Side-chain preferences of a helical minibinder against TusA

The surface covered by the binder on the bacterial sulfurtransferase TusA was formed by two helical stretches and their adjoining loops, and carried both nonpolar and charged side chains. All structures described here were computed, and their implications for binding are predictions that no experiment has tested.

Target sequence: MSSDGHRVTDLPLIDARGLLCPLPVLRLRKLLPDHPPGTRVRLWATDAMAAIDVPHFCETAGHRLVEQREIGGGVREFIVERGLSAPSAARAAFTPEDI

Starting sequence of the 94-residue binder: MKEEKLKEFEEMAKKEFEKYLKKYGDKFLKGLSDEEKKEFIFRMYAAPLLNLMDKAIGDDKFEKIHEKVSKLVYKEGMNGKEFLDEMIKRVMNV

Modelled complex:
């Protein structure tokens, strides 16, 4: 896990508090292409399922989950770094092997 | 969405649920209360079903429905079953 210091207040924020999965990942999927590879974004979620959904999305779409942590008030913060390659056109939250 | 398609999706979701539970269960259930475990396990079933419904009606419609239902969950304190039942109800009416 990288411990590189980055200023949380300087990263684009996706505020998905109060939204249930898969919506937090859907918003992350829609935002990341607007930024160059290597860009870090932060995501706030209150749905406990996000702790599975977000790492799974990062793995299948080729992004890096830099860290995640509880920040109080039931909110989990994810720092996601856009991968160097374009997403494989995979859907958010999982690889499309289910169909 | 038609009822026979929903039954098909439910069968597919059961299979994905077992994969999620096997892959993530030990890691994410440790330290949870019995009530929290039941809720989280149910959500592992609900997630693949919701993804199939998203594909069936399209991202735009699904996102709008999901946002409305998510707000109800927090406002009224719905559990995962109530959340999923409300999502199914609305998606079936699209």
């Amino acid at each position: 896990m990288s411990s590189d210091g980055h200023r949380v207040t300087d990263l684009p924020l996706i505020d998905a508090r109060g939204l249930l999965c898969p919506l937090p990942v859907l918003r992350l999927r829609k935002l990341l292409p607007d930024h160059p590879p290597g860009t870090r974004v932060r995501l706030w979620a209150t749905d406990a399922m996000a702790a599975i959904d977000v790492p799974h999305f990062c793995e299948t779409a080729g992004h890096r989950l830099v860290e995640q942590r509880e920040i109080g008030g039931g909110v989990r913060e994810f720092i996601v770094e856009r991968g160097l390659s374009a997403p494989s056109a995979a859907r958010a939250a999982f690889t499309p092997e289910d169909i | 969405m038609k009822e026979e398609k929903l039954k098909e999706f439910e069968e597919m979701a059961k299979k994905e649920f077992e994969k999620y539970l096997k892959k993530y269960g030990d890691k994410f259930l440790k330290g949870l209360s019995d009530e929290e475990k039941k809720e989280f396990i149910f959500r592992m079933y609900a997630a693949p079903l919701l993804n199939l419904m998203d594909k069936a009606i399209g991202d735009d419609k699904f996102e709008k429905i999901h946002e409305k239902v998510s707000k109800l969950v927090y406002k009224e304190g719905m559990n995962g079953k109530e959340f999923l039942d409300e999502m199914i109800k609305r998606v079936m009416n699209v």

Each variant was built on the best design up to that point, called the baseline, and compared with it. All mutations were in the binder.

The first variant combined F to I at position 40, in helix 2, with F to I at position 62, in helix 3. Neither phenylalanine had assignable contacts, because the starting design could not be placed reliably on TusA. The variant ranked about level with the start and was not kept. Its placement was also uncertain.

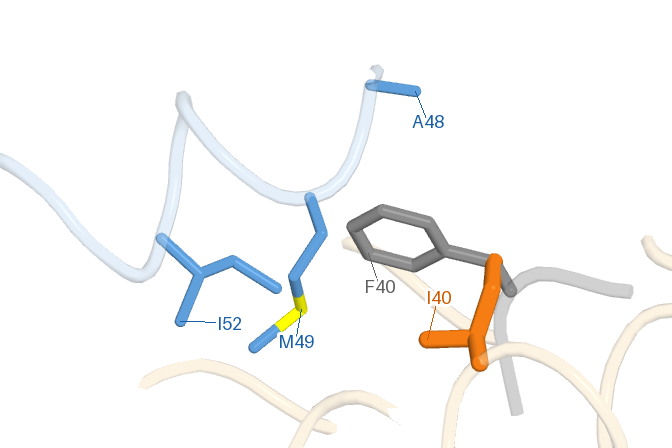
F to I at position 40 is shown near target A48, M49 and I52, with the old side chain gray, the new one orange and target residues blue. Only one of the repeated predictions is pictured each time, with dashes for its possible hydrogen bonds; the text counts only contacts that most of the models share.

In helix 3, D to E at position 59 was paired with E to D at position 67, again at sites without known partners. The ranking hardly moved, and the start remained the baseline. Altering the lengths of these acids produced no dependable binding arrangement.

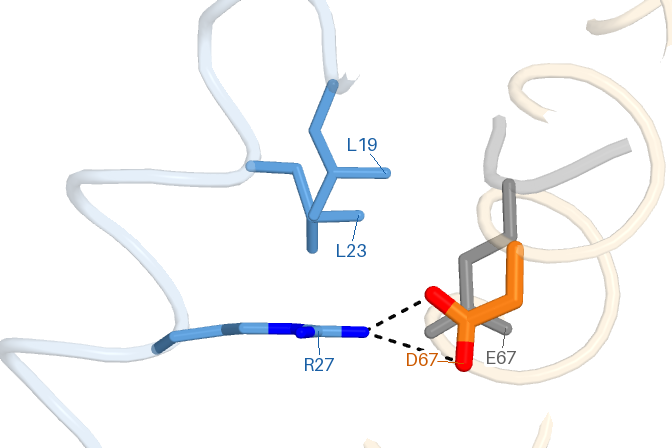
E to D at position 67, near target L19, L23 and R27.

L to F at position 52, in helix 2, and S to T at position 70, in helix 3, also replaced residues with undefined contacts. This variant scored above the start and became the baseline. The binder now had a defined placement, although F52 made no consistent contact and T70 only grazed target G18 and L20. Such sparse contacts did not explain the gain.

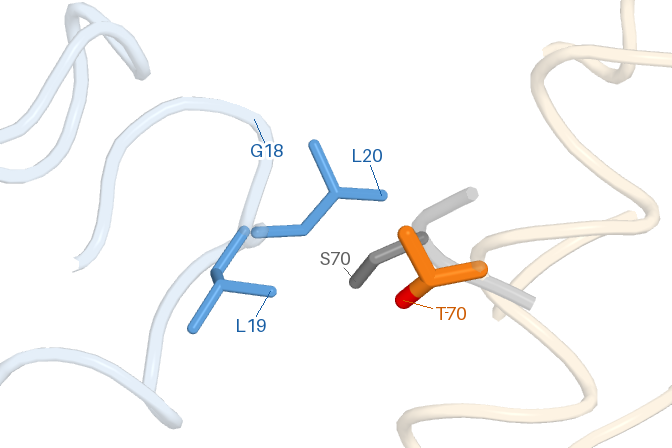
S to T at position 70, beside target G18, L19 and L20.

F to L at position 28, in helix 1, came with R to D at position 43, in helix 2. F28 had rested on target A51 and I52, while R43 had formed a salt bridge with target D47 and lain against M49. The pair ranked far lower and was dropped. The binder could no longer be placed reliably, perhaps because of charge repulsion, the missing ring, or both.

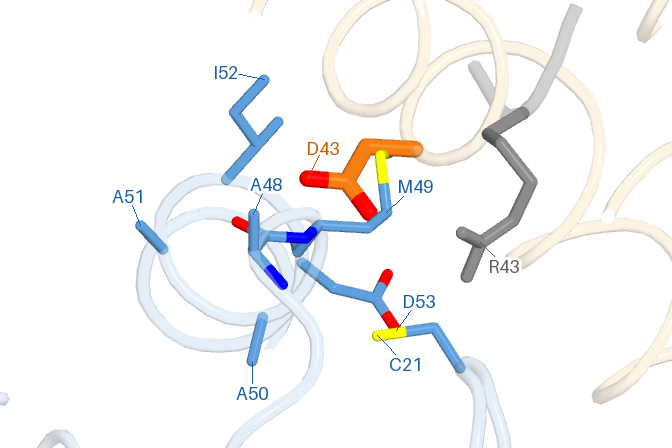
R to D at position 43, with the variant laid onto the earlier pose near target C21 and A48 through D53.

The next variant carried D to M at position 54, in helix 2, and V to Y at position 73, in helix 3. D54 had touched target L26 and formed a salt bridge with R29, and V73 had touched target L20. Together the mutations were predicted to strengthen binding greatly, and both were carried forward. M54 lay against target P22 and L26, and Y73 stayed on L20. Elsewhere, binder M44 reached target I52, binder F62 moved from target L26 to L23, and binder E63 met target L26. Better nonpolar packing probably outweighed the lost salt bridge, though neither mutation could be credited alone.

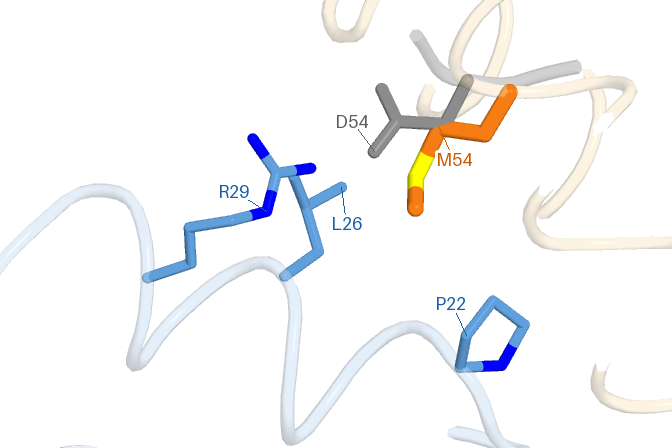
D to M at position 54, with target P22, L26 and R29.

M to F at position 44 altered a helix 2 residue that touched target I52. The variant scored far below the baseline, so methionine stayed. F44 contacted both M49 and I52 on the target, leaving no lost contact to blame; a rigid ring may have fitted less well than a flexible chain.

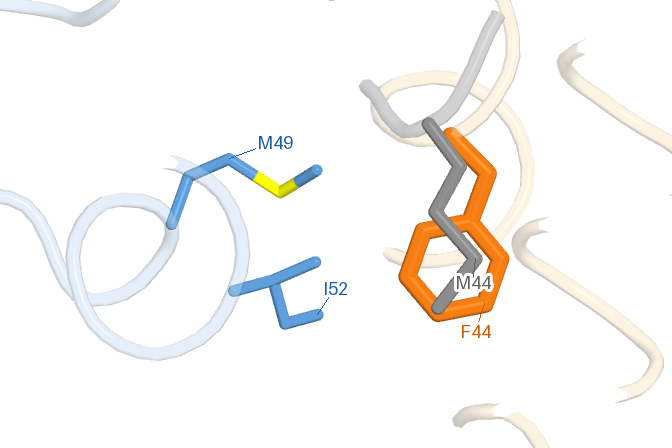
M to F at position 44, beside target M49 and I52.

K to Y at position 23, in helix 1, was combined with M to V at position 54. K23 had formed a salt bridge with target E59, and M54 had covered target P22 and L26. Predicted binding weakened, and neither mutation was kept. Y23 found no lasting partner, V54 merely brushed target L26 and R29, and binder H66 lost its hydrogen bond to the target C21 backbone. Either the missing charge or the shorter reach of valine could have been responsible.

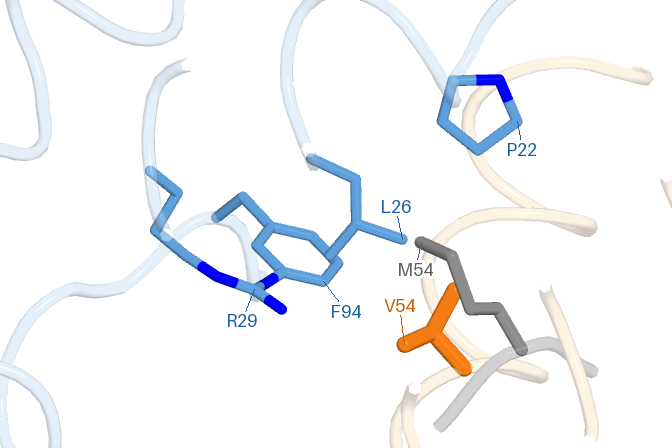
M to V at position 54, with target P22, L26, R29 and F94.

E to K at position 8 reversed a charge in helix 1, at a site with no regular target contact. The variant scored about the same, and the baseline stood. Lysine likewise found no partner, suggesting that this position lay outside the interface.

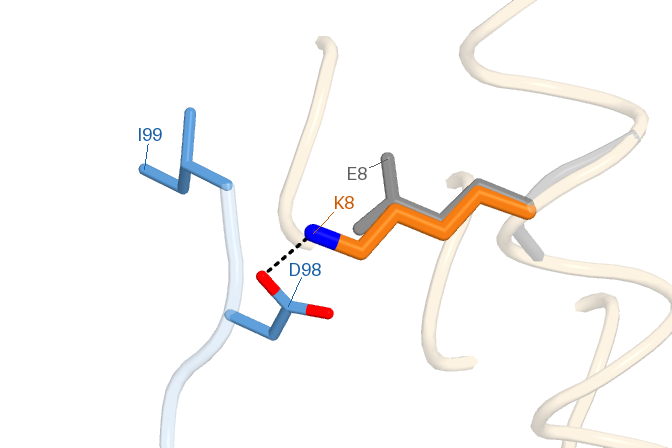
E to K at position 8, with the old binder laid onto the new pose near target D98 and I99.

E to L at position 63 replaced a helix 3 glutamate that lay across target L23 and L26 and formed salt bridges with R27 and K30. The mutation was predicted to destabilize the complex severely and was discarded. L63 still touched both target leucines, and binder A47 gained contact with target M49, so the lost salt bridges were the likely cause.

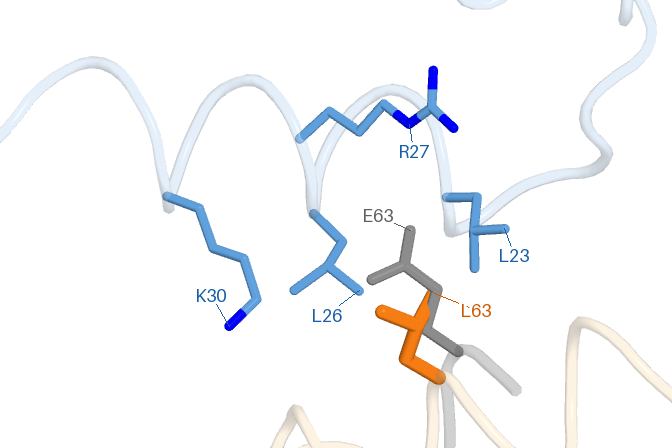
E to L at position 63, among target L23, L26, R27 and K30.

R to E at position 43 changed only the arginine that paired with target D47 and leaned on M49. It ranked far lower, and arginine was retained. E43 still touched target M49 but brought a negative charge close to D47, presumably turning attraction into repulsion. An added contact between binder A47 and target M49 did not compensate.

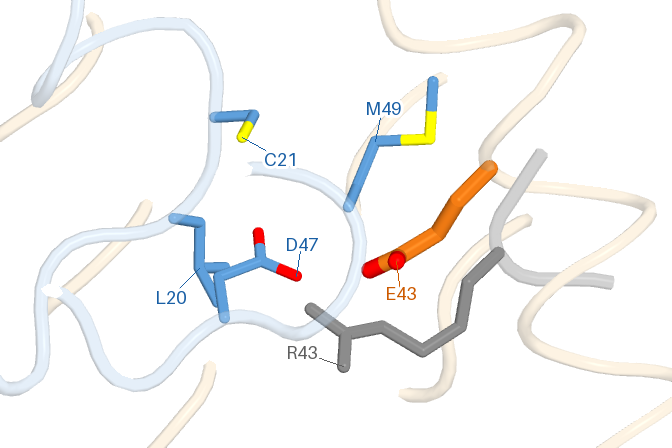
R to E at position 43, with target L20, C21, D47 and M49.

Within helix 2, A to I at position 47 accompanied L to F at position 50. A47 had only skimmed target M49 and D53, while L50 had sat against target P22. Predicted binding was essentially unchanged, and the baseline was kept. I47 packed against target C21, M49 and D53, and F50 remained on P22. However, binder M44 left target I52, and binder H66 lost its hydrogen bond to the target L20 backbone, so gains and losses may have cancelled.

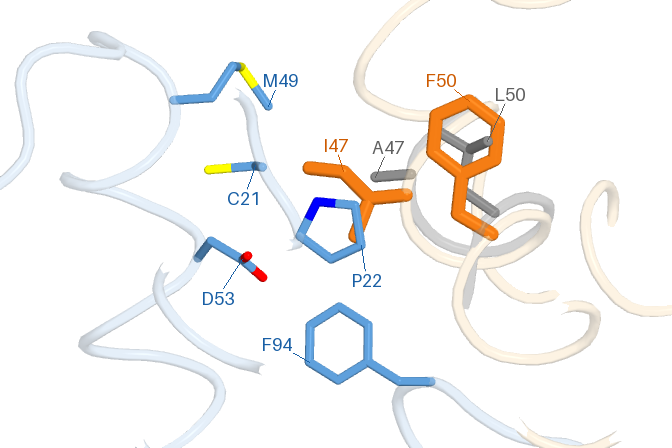
A to I at position 47 and L to F at position 50, with the old binder laid onto the new pose near target C21, P22, M49 and D53.

D to E at position 60 lengthened a helix 3 acid that formed a salt bridge with target K30. The variant ranked alongside the baseline and was not adopted. E60 had no persistent target contact, which suggested that this bridge was dispensable, perhaps because binder E63 also engaged target K30.

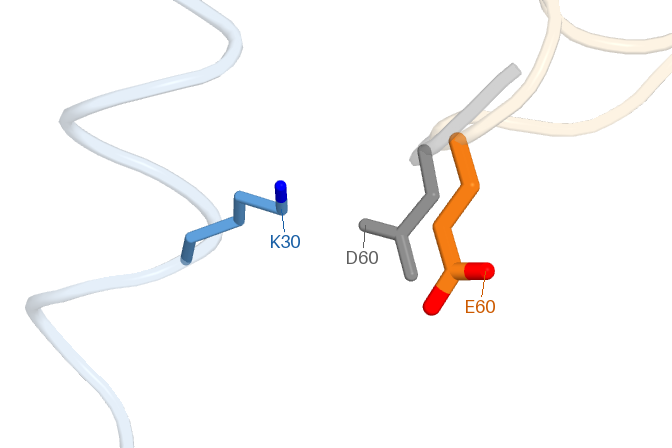
D to E at position 60, near target K30.

Y to H at position 20, in helix 1, was tested with D to I at position 59. Y20 had spanned target M49, I52 and H56, and D59 had touched target L26 while pairing with R29. The combination scored far below the baseline and was set aside. H20 retained only target I52, and I59 only target L26. Reduced aromatic coverage and the broken salt bridge were both plausible causes.

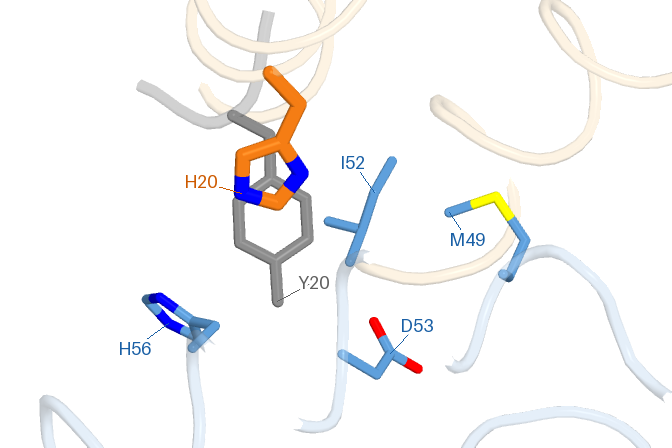
Y to H at position 20, with target M49, I52, D53 and H56.

In helix 3, H to Y at position 66 was joined by Y to F at position 73. H66 had hydrogen bonded to the backbone of target L20 and C21 and touched L20 and L23; Y73 had also touched target L20. A large weakening of binding was predicted, and the baseline held. Y66 kept the hydrogen bonds and added packing against target C21 and P22, while F73 stayed on L20. The binder shifted, however, separating its M54 from target P22 and its F62 from target L23. The larger ring at 66 may have displaced it, although the mutations were not tested separately.

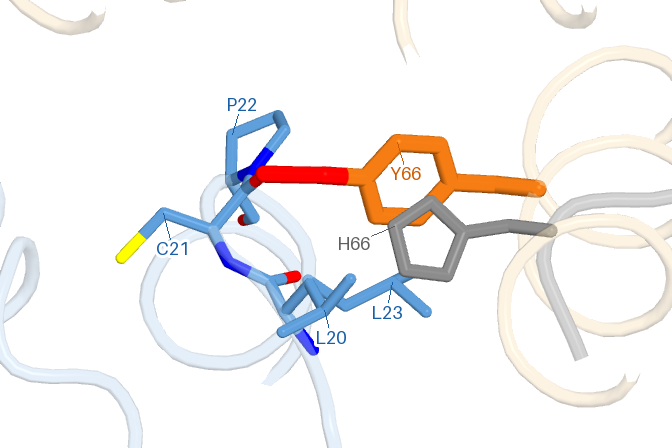
H to Y at position 66, beside target L20, C21, P22 and L23.

The same two residues, both resting on target L20, were then mutated H to F at position 66 and Y to V at position 73. This variant ranked far lower and was dropped. F66 touched target L20, P22 and L23 without hydrogen bonds, and V73 had no stable contact. Binder Y74 lost target G18, and binder F83 lost target L20. Release of this loop probably outweighed new contacts from binder E16, A47 and N51 to target H56, M49 and D53, respectively.

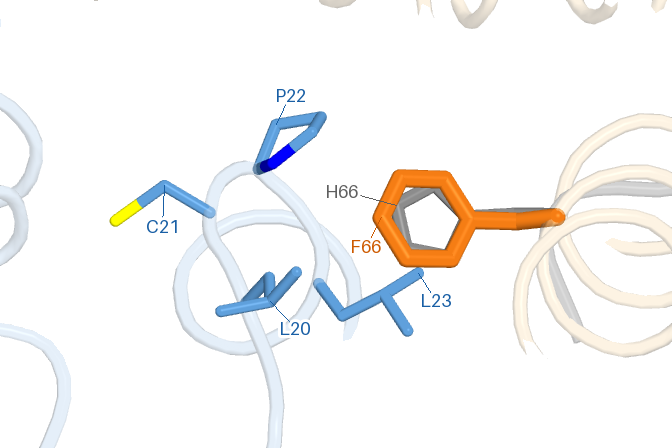
H to F at position 66, with the old binder laid onto the new pose near target L20 through L23.

E to L at position 67 replaced a helix 3 glutamate that formed a salt bridge with target R27. The mutation was predicted to stabilize the complex and entered the baseline. L67 settled against target L23, probably extending the nonpolar interface while binder E63 continued to satisfy target R27.

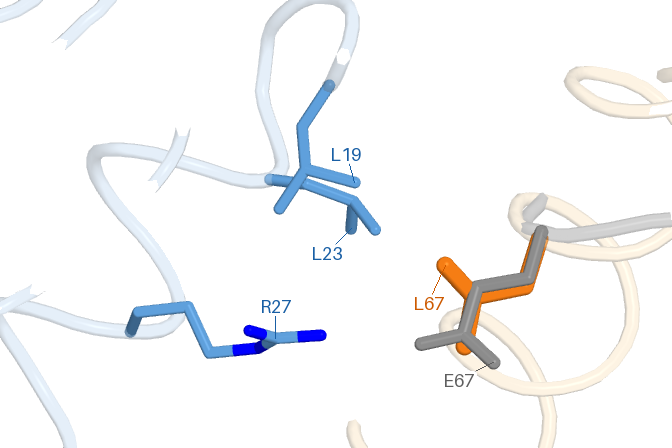
E to L at position 67, with target L19, L23 and R27.

R to E at position 43 was next combined with Y to R at position 74, in helix 3. R43 had engaged target D47 and M49, and Y74 had lain on target G18 and hydrogen bonded to its backbone. The pair scored far below the new baseline and was not kept. R74 preserved the hydrogen bond but not the packing, while E43 faced the like charge of target D47. Binder Y20 and A47 gained target M49, and binder K55 reached target F94. Given its earlier effect alone, the charge reversal could have explained the decline, leaving the role of position 74 unresolved.

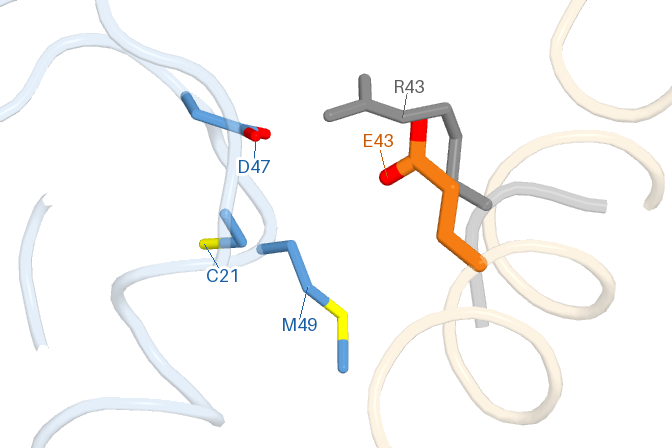
R to E at position 43, near target C21, D47 and M49.

Y to L at position 20 was paired with H to F at position 66. In this baseline, Y20 touched target I52 and H56, while H66 bonded to the target L20 and C21 backbone and touched L20 and L23. The complex was predicted to be much less stable, and both mutations were rejected. Binder L20 scarcely reached target I52, and F66 packed along target L20 through L23 without hydrogen bonds. Binder F62 lost target L23, although binder M44 gained target M49. Both the smaller side chain at 20 and the nonpolar ring at 66 may have contributed.

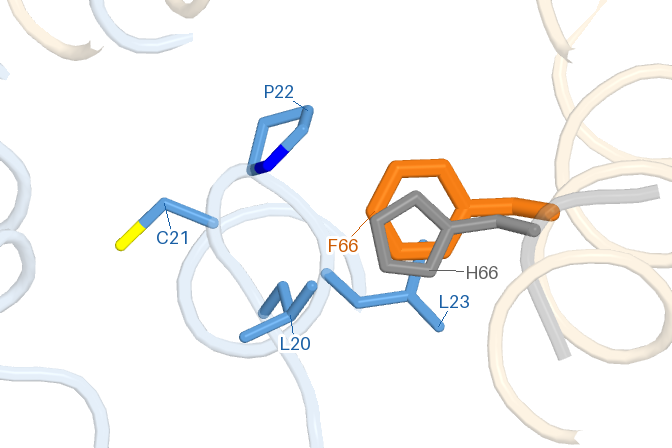
H to F at position 66, beside target L20, C21, P22 and L23.

The best design overall ranked far higher than the start and had a confidently modeled interface. It carried L to F at position 52, D to M at position 54, E to L at position 67, S to T at position 70 and V to Y at position 73.

Final sequence: MKEEKLKEFEEMAKKEFEKYLKKYGDKFLKGLSDEEKKEFIFRMYAAPLLNFMMKAIGDDKFEKIHLKVTKLYYKEGMNGKEFLDEMIKRVMNV

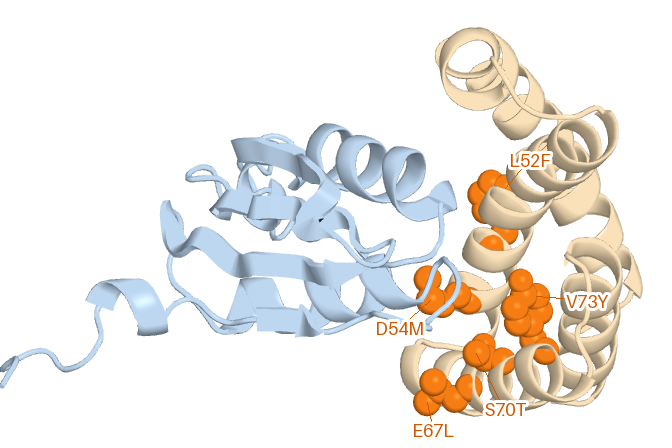
The whole final complex, with the target pale blue, the binder pale orange and side chains that differ from the start as orange spheres.

Taken together, the predictions favored nonpolar coverage of two patches on TusA. Target L20, P22, L23 and L26 were covered by binder L50, M54, F62, L67, Y73 and F83, with leucine preferred over glutamate at 67. Target A48, M49, A51 and I52 were covered by the aromatic binder residues Y20, Y24, F28 and F40. Paired mutations suggested, less directly, a long nonpolar chain at 54, tyrosines at 20 and 73, and a compact hydrogen-bonding histidine at 66, which held the target loop backbone together with binder Y74.

Around these patches, the predictions favored a positive side chain at binder position 43, opposite target D47, and glutamate at 63, opposite target R27 and K30. The salt bridges from binder K23 and D59 may also have helped, whereas that from D60 appeared optional. The clearest things to avoid were an acid at 43, leucine at 63 and phenylalanine at 44, and every variant with a larger ring at 66 also ranked far lower.